Biochemist: The target is a bacterial universal stress protein, with this sequence: MHDVRHILVPVDLQQHTERLVEFALRIADKLGAQVTIAHVVEEVEYRSDYDSASFEEFEARIRAEAERKMAAVLKQCPRSSPQCTGTLLFGRAADCIVAFARDNAVDMIIMATHGAKGIEKILLGSVADRVLKRAHCPTLVFNPYRGEQGYQVTLNPENSR

The starting design is a 63-residue minibinder: MAISLEDARELAERIIAALRSMGDYKVEVREERREGDRLYVRLTAEDLEFIILIPLVKVIERR

Predicted structure:
Amino acid sequence: MHDVRHILVPVDLQQHTERLVEFALRIADKLGAQVTIAHVVEEVEYRSDYDSASFEEFEARIRAEAERKMAAVLKQCPRSSPQCTGTLLFGRAADCIVAFARDNAVDMIIMATHGAKGIEKILLGSVADRVLKRAHCPTLVFNPYRGEQGYQVTLNPENSR
Amino acid sequence: MAISLEDARELAERIIAALRSMGDYKVEVREERREGDRLYVRLTAEDLEFIILIPLVKVIERR
């Protein structure tokens, strides 16, 4: 008996985030689940400590920008159901996502395979691959690009040795 | 957390049913296979593609 009551939706806050969230909310509504939308603010390289006051100001700007983008995304959340909240996490993306899912009784993860950020490199693909290797709950991967243009699931099943 | 193959198929069917009940998606199952320790299901709906990956666990006593 595996009920889906809590869906985690990791987002990169880029151009496909709205589509991913809309899809996730509709699925959550049909499954009777609540939704947490999460964005991981990744660690900044610690190359220079010459001015801690400037570093704190830089970190505050990054946090404030992520908060503003998250607030814009949360405008898609319905007023009553499914219940939908947003959170920022800080650290390495895959680690944060897996830990959050474990610590908060997440029953399912919904992720996108393509971020449209710049040449849509492997950013979210790398994170998705690492999450899928480590998550112990079901994951639904949404390809917002096109069904016919081809799959762009960057999963690497050959790495499961 | 991880589930048996039978439970994984039931969960995949619930997700597919949810997609179909949204009304706007003509969902087609394109592929379903066991991929190592995971159930893999690929779906399409017009110009959208979905992949469901469900981890399978053998037994709880593995630890």
């Amino acid at each position: 008996m595996h009920d889906v009551r809590h869906i985690l939706v990791p987002v990169d806050l880029q151009q496909h985030t709205e589509r991913l969230v809309e899809f996730a909310l509709r699925i959550a509504d049909k499954l009777g689940a609540q939704v947490t939308i999460a964005h991981v603010v990744e660690e900044v390289e610690y190359r220079s400590d010459y001015d801690s006051a400037s570093f704190e100001e830089f970190e505050a700007r990054i946090r404030a920008e992520a908060e503003r983008k998250m607030a814009a995304v949360l405008k898609q959340c319905p007023r009553s159901s499914p219940q939908c909240t947003g959170t920022l996490l800080f650290g390495r993306a895959a680690d944060c996502i897996v830990a959050f899912a474990r610590d908060n009784a997440v029953d399912m993860i919904i992720m996108a395979t393509h971020g449209a950020k710049g040449i849509e490199k492997i950013l979210l693909g790398s994170v998705a691959d690492r999450v899928l290797k480590r998550a112990h709950c079901p994951t639904l991967v949404f390809n917002p690009y096109r069904g016919e243009q081809g799959y762009q699931v960057t999963l690497n099943p050959e790495n499961s040795r | 957390m991880a589930i048996s193959l039978e439970d994984a198929r039931e969960l995949a069917e619930r997700i597919i049913a949810a997609l179909r009940s949204m009304g706007d998606y003509k969902v087609e199952v394109r592929e379903e296979r066991r991929e190592g320790d995971r159930l893999y299901v690929r779906l399409t709906a017009e110009d959208l593609e979905f992949i469901i990956l469900i981890p399978l666990v053998k037994v709880i006593e593995r630890r």

Where does it sit?

Structural biologist: The binder's third strand pairs with the target's strand around T139 to N143, while its first helix lies against the target's F23, R26, I27, K30 and L31. Nearby are the target's N-terminus, L132 and the loop from H136 to P138. The structures and the changes in binding all come from computation, and none has been checked by measurement. Each mutant is compared with the baseline, the best design up to that point.

Biochemist: What does S21Q+D47H+L48M+I52Y do to the binder?

Structural biologist: It is predicted to weaken binding. The larger Y52 reaches the target's M108, P138 and T139 as well as L140, H47 adds a hydrogen bond to target R19, and M48 stays against target F142. However, Q21 only grazes the target's K30, binder M22 leaves that lysine, and binder E49 loses its side-chain contacts with target N143. The new contacts may come at the expense of the existing fit.

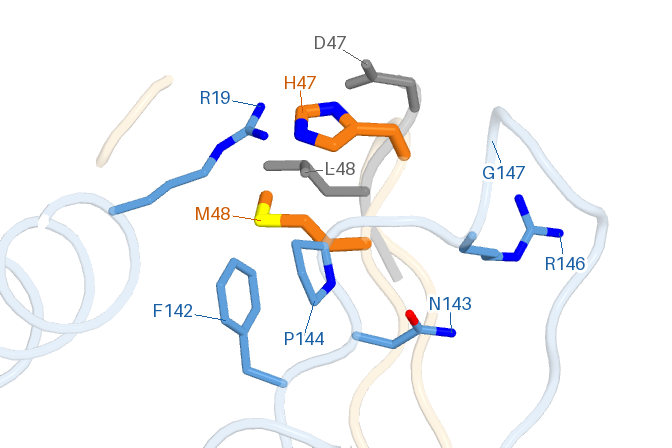
D47H and L48M near target R19, F142 and G147, with old side chains in gray, new ones in orange and target residues in blue. In every panel, a dashed line is a polar contact in that particular model; only those that persist from model to model count as bonds in the text.

Biochemist: And R38Q+E49K?

Structural biologist: Predicted binding is about the same. Q38 preserves the hydrogen bond to the backbone of target L132. K49 keeps the backbone pairing with target N143, but trades its side-chain contacts there for target I122 and brings a like charge near target R146. The binder shifts a little in the site, and the baseline stands.

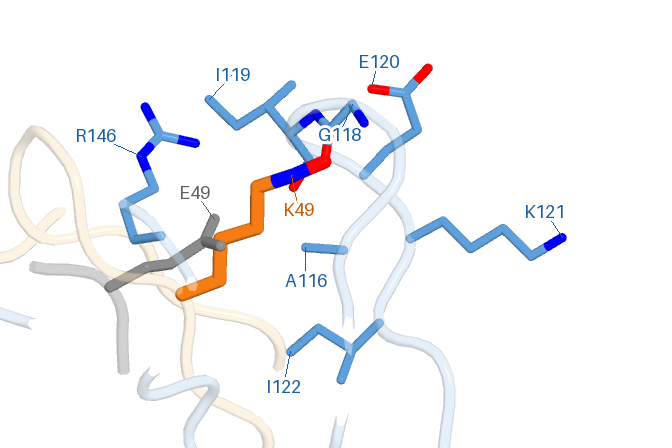
E49K with target I122 and R146.

Biochemist: What about L11V+A18Y+M22D+P55Y?

Structural biologist: That gives a large predicted loss, and the binder cannot be placed reliably. In the baseline, L11 touches the target's P138, A18 its K30 and L31, M22 its R26, I27 and K30, and P55 its H136 and C137. The tyrosines might crowd the interface, and aspartate removes a nonpolar side chain, but there are no dependable new contacts to test either idea.

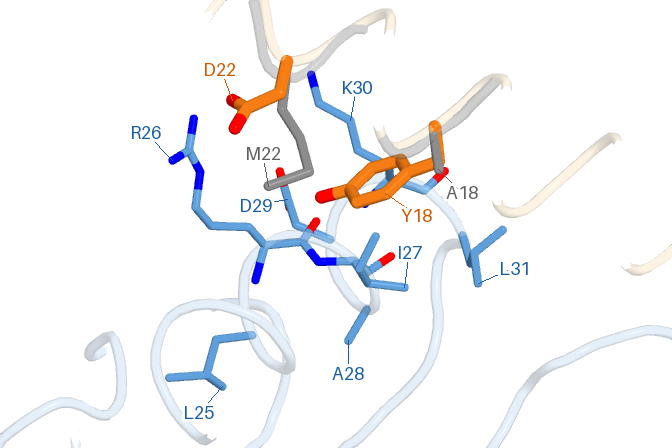
A18Y and M22D overlaid on the earlier design's pose, beside target R26, I27, K30 and L31.

Biochemist: How does R38W+P55V fare?

Structural biologist: The predicted effect is negative. W38 lies against the target's L132 and K133 but lacks the arginine's hydrogen bond to the backbone. V55 gives up proline's seat on the target's H136 and C137 and only brushes L132 and A135. The binder's helix also loses contact with target I27 through M22 and with L31 through A18.

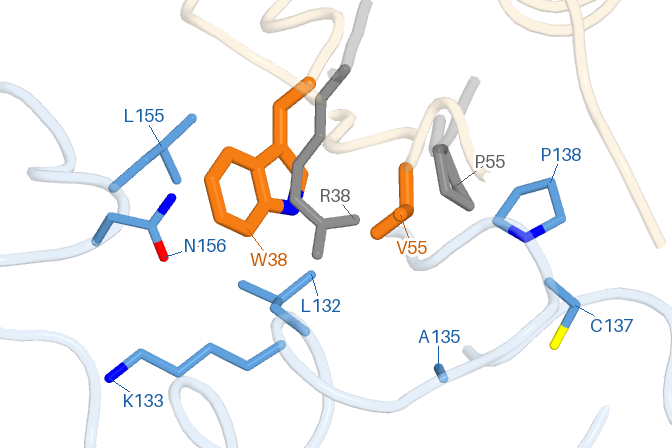
R38W and P55V near target L132, K133, A135 and C137.

Biochemist: And R14M+P55V?

Structural biologist: This pair is predicted to impair binding. M14 touches target L31 but cannot make arginine's hydrogen bond to the backbone of target H2. V55 again leaves the target's H136 and C137, the binder moves, and its E49 stops hydrogen bonding with target N143. Proline's compact ring may suit that target loop better than valine, though P55V never appears alone.

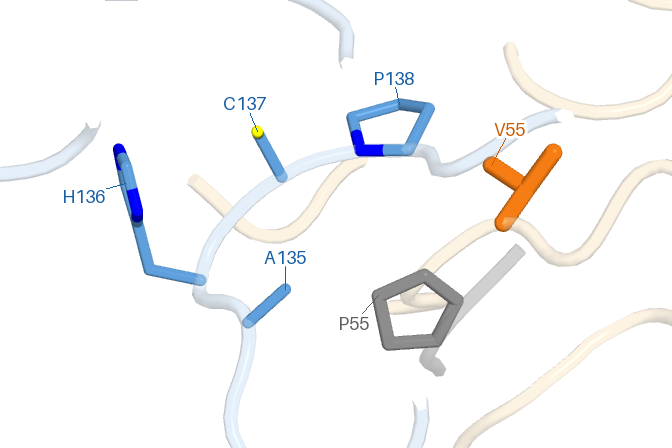
P55V beside the target loop from A135 to P138.

Biochemist: What happens with I3L+L53Y?

Structural biologist: It is predicted to strengthen binding and becomes the baseline. L3 touches the target's H2 as isoleucine did, and Y53 keeps both the contact with target L132 and the backbone pairing with T139. Binder I52 actually loses its contact with target L140. The aromatic ring may cover more nonpolar surface, but the contacts do not explain the gain.

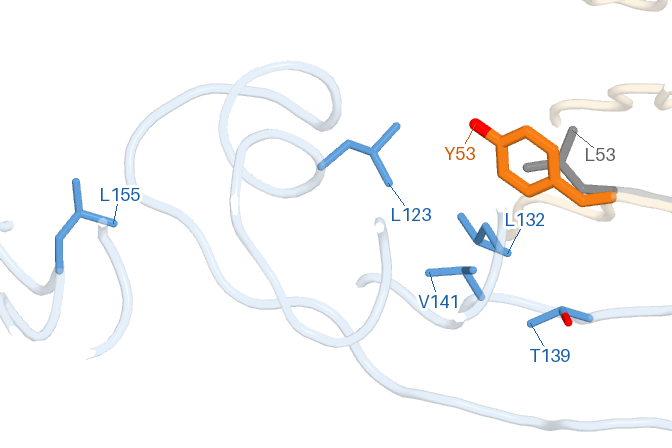
L53Y with target L123, L132, T139 and V141.

Biochemist: From there, L3A+M22D?

Structural biologist: The result is a predicted loss. A3 no longer holds on to the target's H2. D22 forms a salt bridge with target R26 and touches K30, but abandons methionine's contacts with F23 and I27, and the binder shifts. Either mutation could be responsible, though a salt bridge may be poor compensation for uncovering that hydrophobic patch.

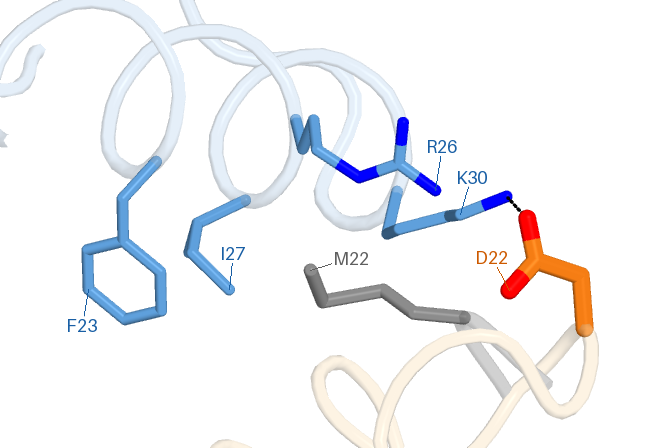
M22D among target F23, R26, I27 and K30.

Biochemist: What about D7E+E61T?

Structural biologist: No real change is predicted. The longer E7 makes fuller contact with the target's H2, while position 61 has no lasting target contact with either residue. Binder M1 picks up target C137 and binder D47 loses its backbone bond to target G147. Neither mutation is kept.

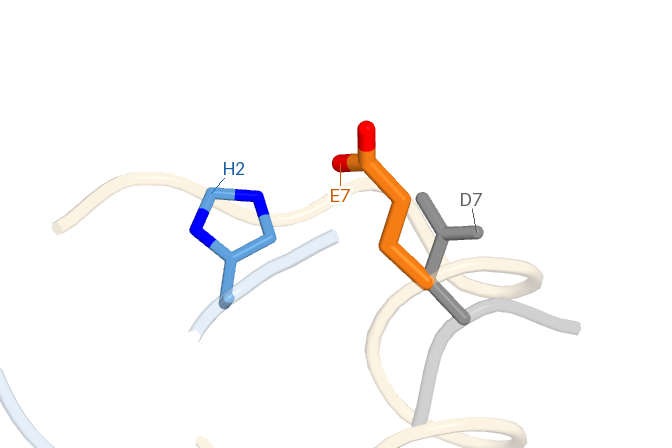
D7E next to target H2.

Biochemist: And L19F+F50T?

Structural biologist: They are computed to be unfavorable. F19 retains the target's F23 but loses I27. T50 touches target L140, having given up the phenylalanine's contacts with F23 and F142. A small polar side chain probably covers those rings poorly, and the extra bulk at binder position 19 does not appear to make up for it.

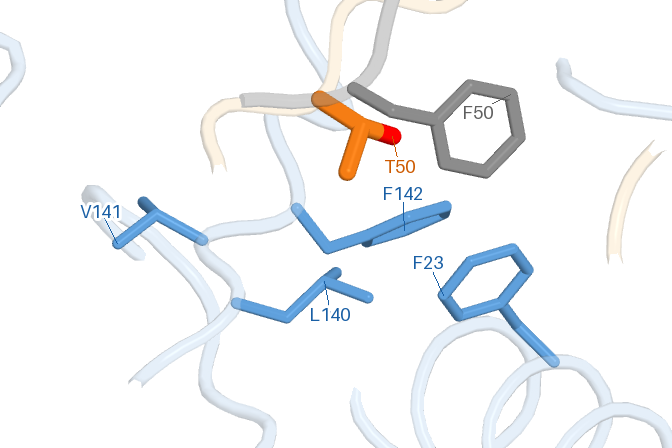
F50T facing target F23, L140 and F142.

Biochemist: How does L11E+L19F compare?

Structural biologist: It is predicted to weaken binding greatly. F19 now reaches the target's F23, I27 and L140, and E11 still touches target P138, but binder L3 loses target H2 and binder E49 loses a hydrogen bond to target N143. I suspect the carboxylate is costly in a nonpolar spot, although L19F is not cleared of blame.

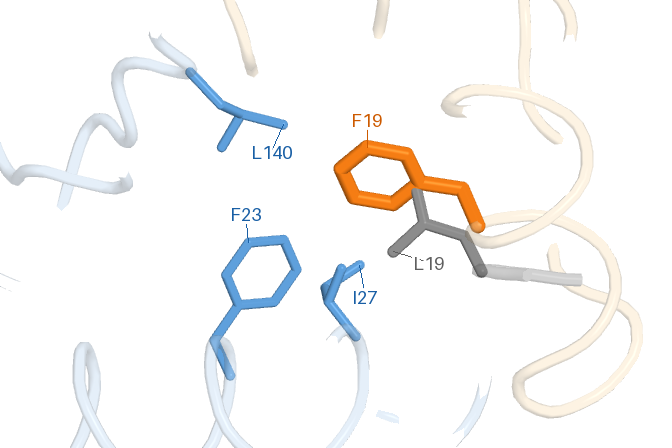
L19F with target F23, I27 and L140.

Biochemist: What does M22I+R38H+E49R+F50L do?

Structural biologist: It brings a predicted gain, and all four mutations enter the baseline. I22 lies against the target's R26, I27 and K30, and L50 keeps target F23 and F142 covered, so both sites stay hydrophobic. H38 retains the hydrogen bond to target L132 and also nestles against it. R49 keeps its backbone pairing and reaches target I122. Binder I51 gains target I122 too, and binder Y53 gains target V141. The strand may be better seated, but no single mutation can take the credit.

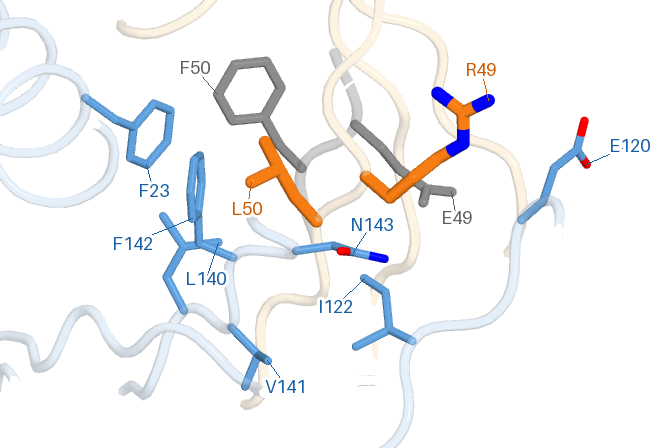
E49R and F50L near target F23, I122, F142 and N143.

Biochemist: And D7E+E61T on this baseline?

Structural biologist: The predicted effect is again neutral. E7 just grazes the target's H2, and T61 makes no consistent contact. Binder M1 loses a backbone bond to target H136, and binder R14 leaves target M1. The baseline stays.

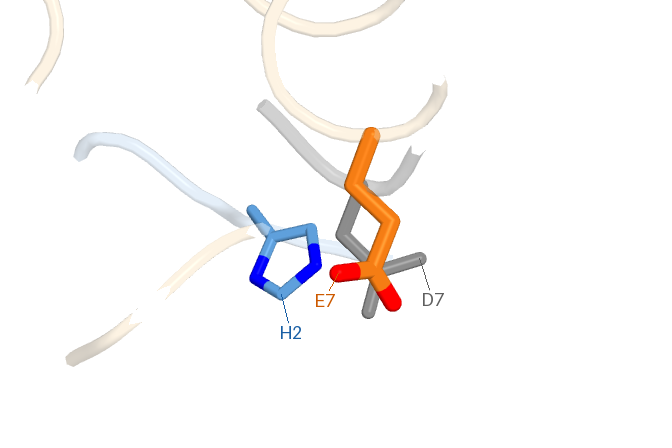
D7E beside target H2.

Biochemist: What about R14K+R49D?

Structural biologist: Binding is predicted to stay level, so the pair is not adopted. K14 keeps a salt bridge with the target's D3 but loses target M1 and H2. D49 swaps target I122 for N143 and R146 while preserving its backbone bond to N143. That reversal of charge suggests the main chain matters most at position 49.

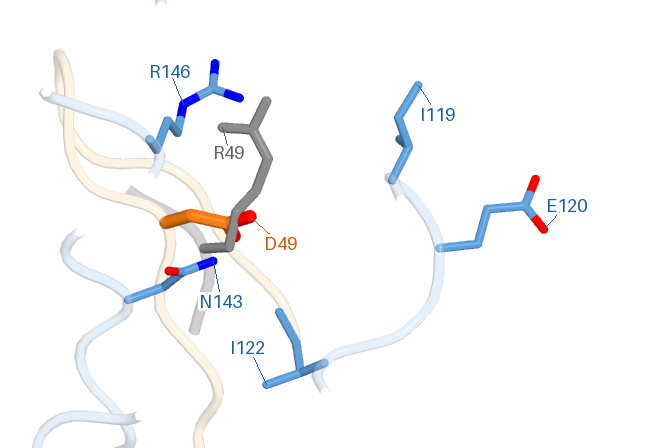
R49D with target I122, N143 and R146.

Biochemist: And L11I+I15F+H38R+I54V?

Structural biologist: The predicted effect is strongly negative. I11 and V54 both still touch the target's P138, F15 moves from target M108 to I27 and L140, and R38 hydrogen bonds to the backbone of target L132, K133 and A135. Binder Y53 loses target V141, and binder M1 loses target H136. These contacts hardly explain so large a drop. Reshaping several side chains between helix and strand may disturb the binder's own core.

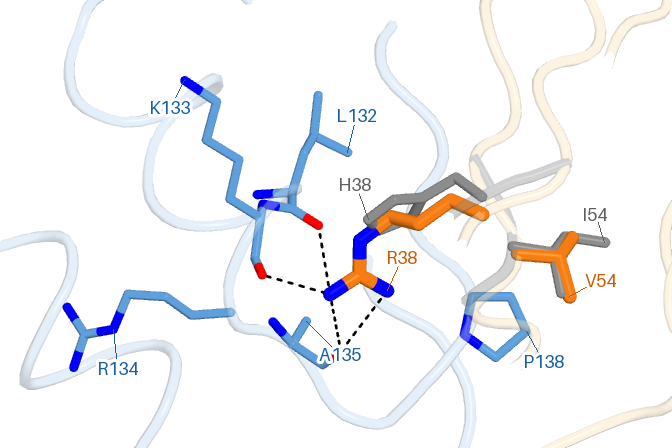
H38R and I54V near target L132, K133, A135 and P138.

Biochemist: How does S21A+D47E fare?

Structural biologist: It makes little predicted difference. A21 rests against the target's K30, where serine made a backbone hydrogen bond. E47 loses aspartate's salt bridge with target R19 and approaches the like-charged target E148. Those interactions may be too exposed to count for much, and the baseline is unchanged.

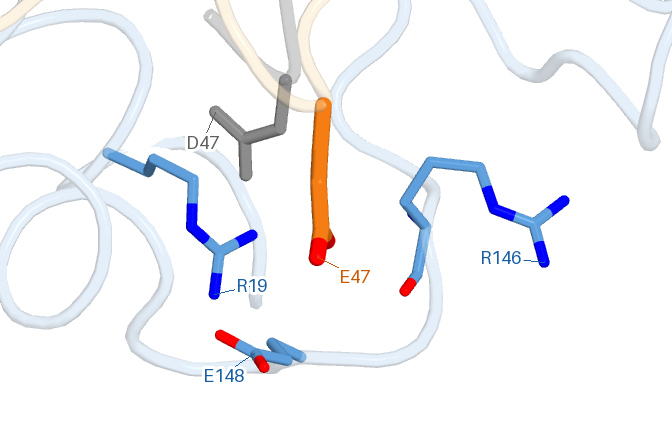
D47E among target R19, R146 and E148.

Biochemist: What happens with M1G+D24Y?

Structural biologist: This mutant is predicted to improve binding, and it becomes the baseline. Y24 exchanges a salt bridge with the target's R26 for contact with F23, plausibly extending the hydrophobic cover. G1 loses the backbone bond to target H136 and only skims that region. Meanwhile binder L3 gains target P138 and binder D7 bonds to the backbone of target M1, though binder R14 loses its salt bridge to target D3. Either end of the helix could account for the gain.

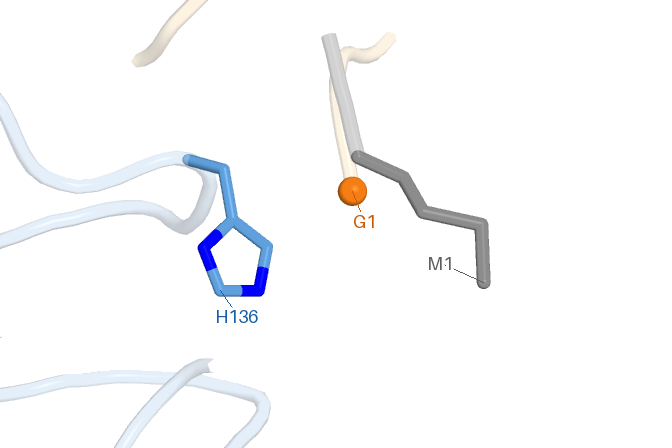
M1G next to target H136.

Biochemist: And L19I+R49E?

Structural biologist: Predicted binding is essentially unaltered, and neither is kept. I19 touches the target's F23 and I27 just as leucine does, and E49 preserves the backbone pairing with target N143. Binder D47 and L48 gain contacts with target R19, while binder L3 and D7 lose their recent additions.

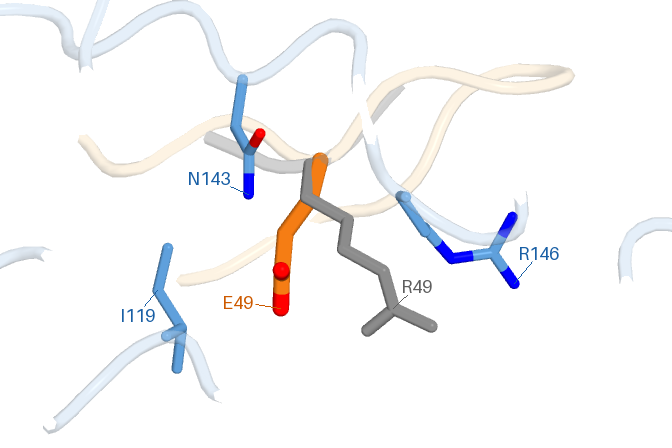
R49E with target I119, N143 and R146.

Biochemist: What about L3S+I52T?

Structural biologist: They are computed to be highly unfavorable. S3 loses leucine's contacts with the target's H2 and P138, binder D7 lets go of target M1, and the binder shifts. T52 does touch target L140, which isoleucine only brushed. Both mutations replace hydrophobic side chains with smaller polar ones, which may loosen the interface or the binder's fold.

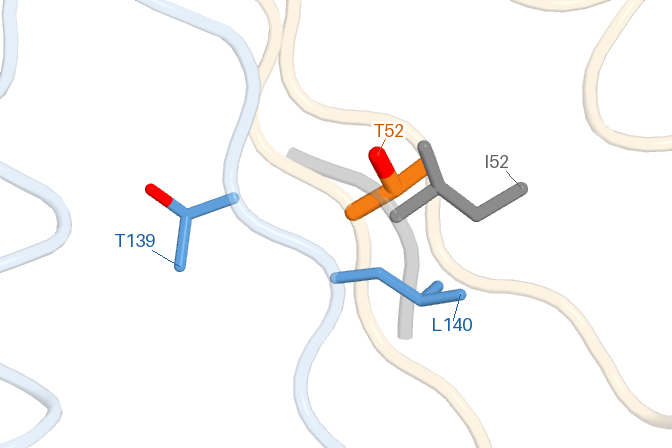
I52T beside target T139 and L140.

Biochemist: And A2L+L3Y+R42E+R49F?

Structural biologist: The predicted outcome is a draw, leaving the baseline in place. L2 makes a backbone hydrogen bond to the target's H2, and Y3 keeps target H2 and P138, suggesting that another large side chain can serve there. E42, like the arginine, has no persistent target contact. F49 adds target I122 and retains the backbone pairing with N143.

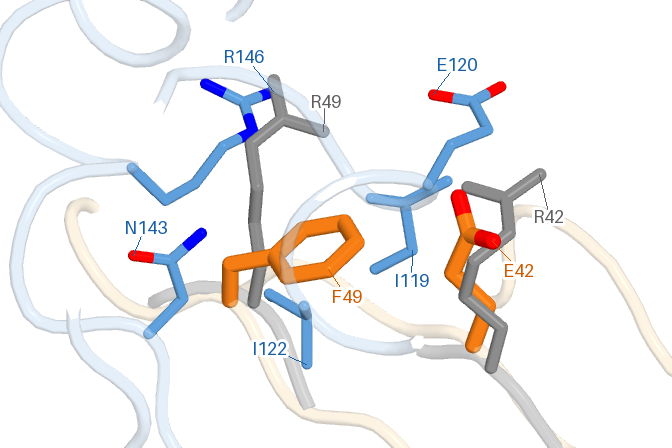
R42E and R49F, shown with target I122, N143 and R146.

Biochemist: Which design is best overall?

Structural biologist: The one carrying M1G+I3L+M22I+D24Y+R38H+E49R+F50L+L53Y. It has a confidently modelled interface and a large predicted gain over the start. Its sequence is: GALSLEDARELAERIIAALRSIGYYKVEVREERREGDHLYVRLTAEDLRLIIYIPLVKVIERR

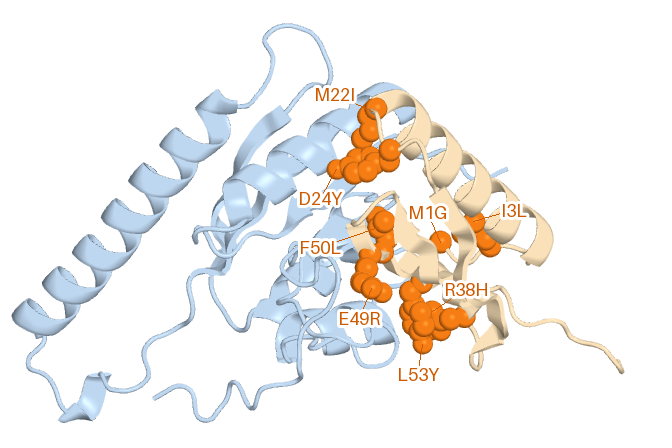
The whole final complex, with the target in pale blue, the binder in pale orange and side chains that differ from the start as orange spheres.

Biochemist: So what does this target want from a binder?

Structural biologist: The predictions favor a paired strand backed by hydrophobic side chains. Binder positions 49, 51 and 53 make backbone hydrogen bonds to the target's N143, V141 and T139. Position 49 accepts acidic, basic or aromatic residues.

Around the target's F23, I27, L140 and F142, they favor leucine or isoleucine at binder position 19, isoleucine at 22, tyrosine at 24, and leucine at 48 and 50. Binder Y53 covers target L132. Around the target's H2 and its H136 to P138 loop, they favor a large side chain at binder position 3, along with L11, I54 and P55.

The mutants predicted to lose argue against small residues at binder position 3, aspartate at 22, threonine at 50, phenylalanine at 19, and replacing L11, I52 or P55. Mutations always come in groups here, so these preferences are inferences. Throughout, extra hydrogen bonds or salt bridges alone are a poor guide to predicted binding, and keeping the nonpolar surface snugly covered appears to matter more.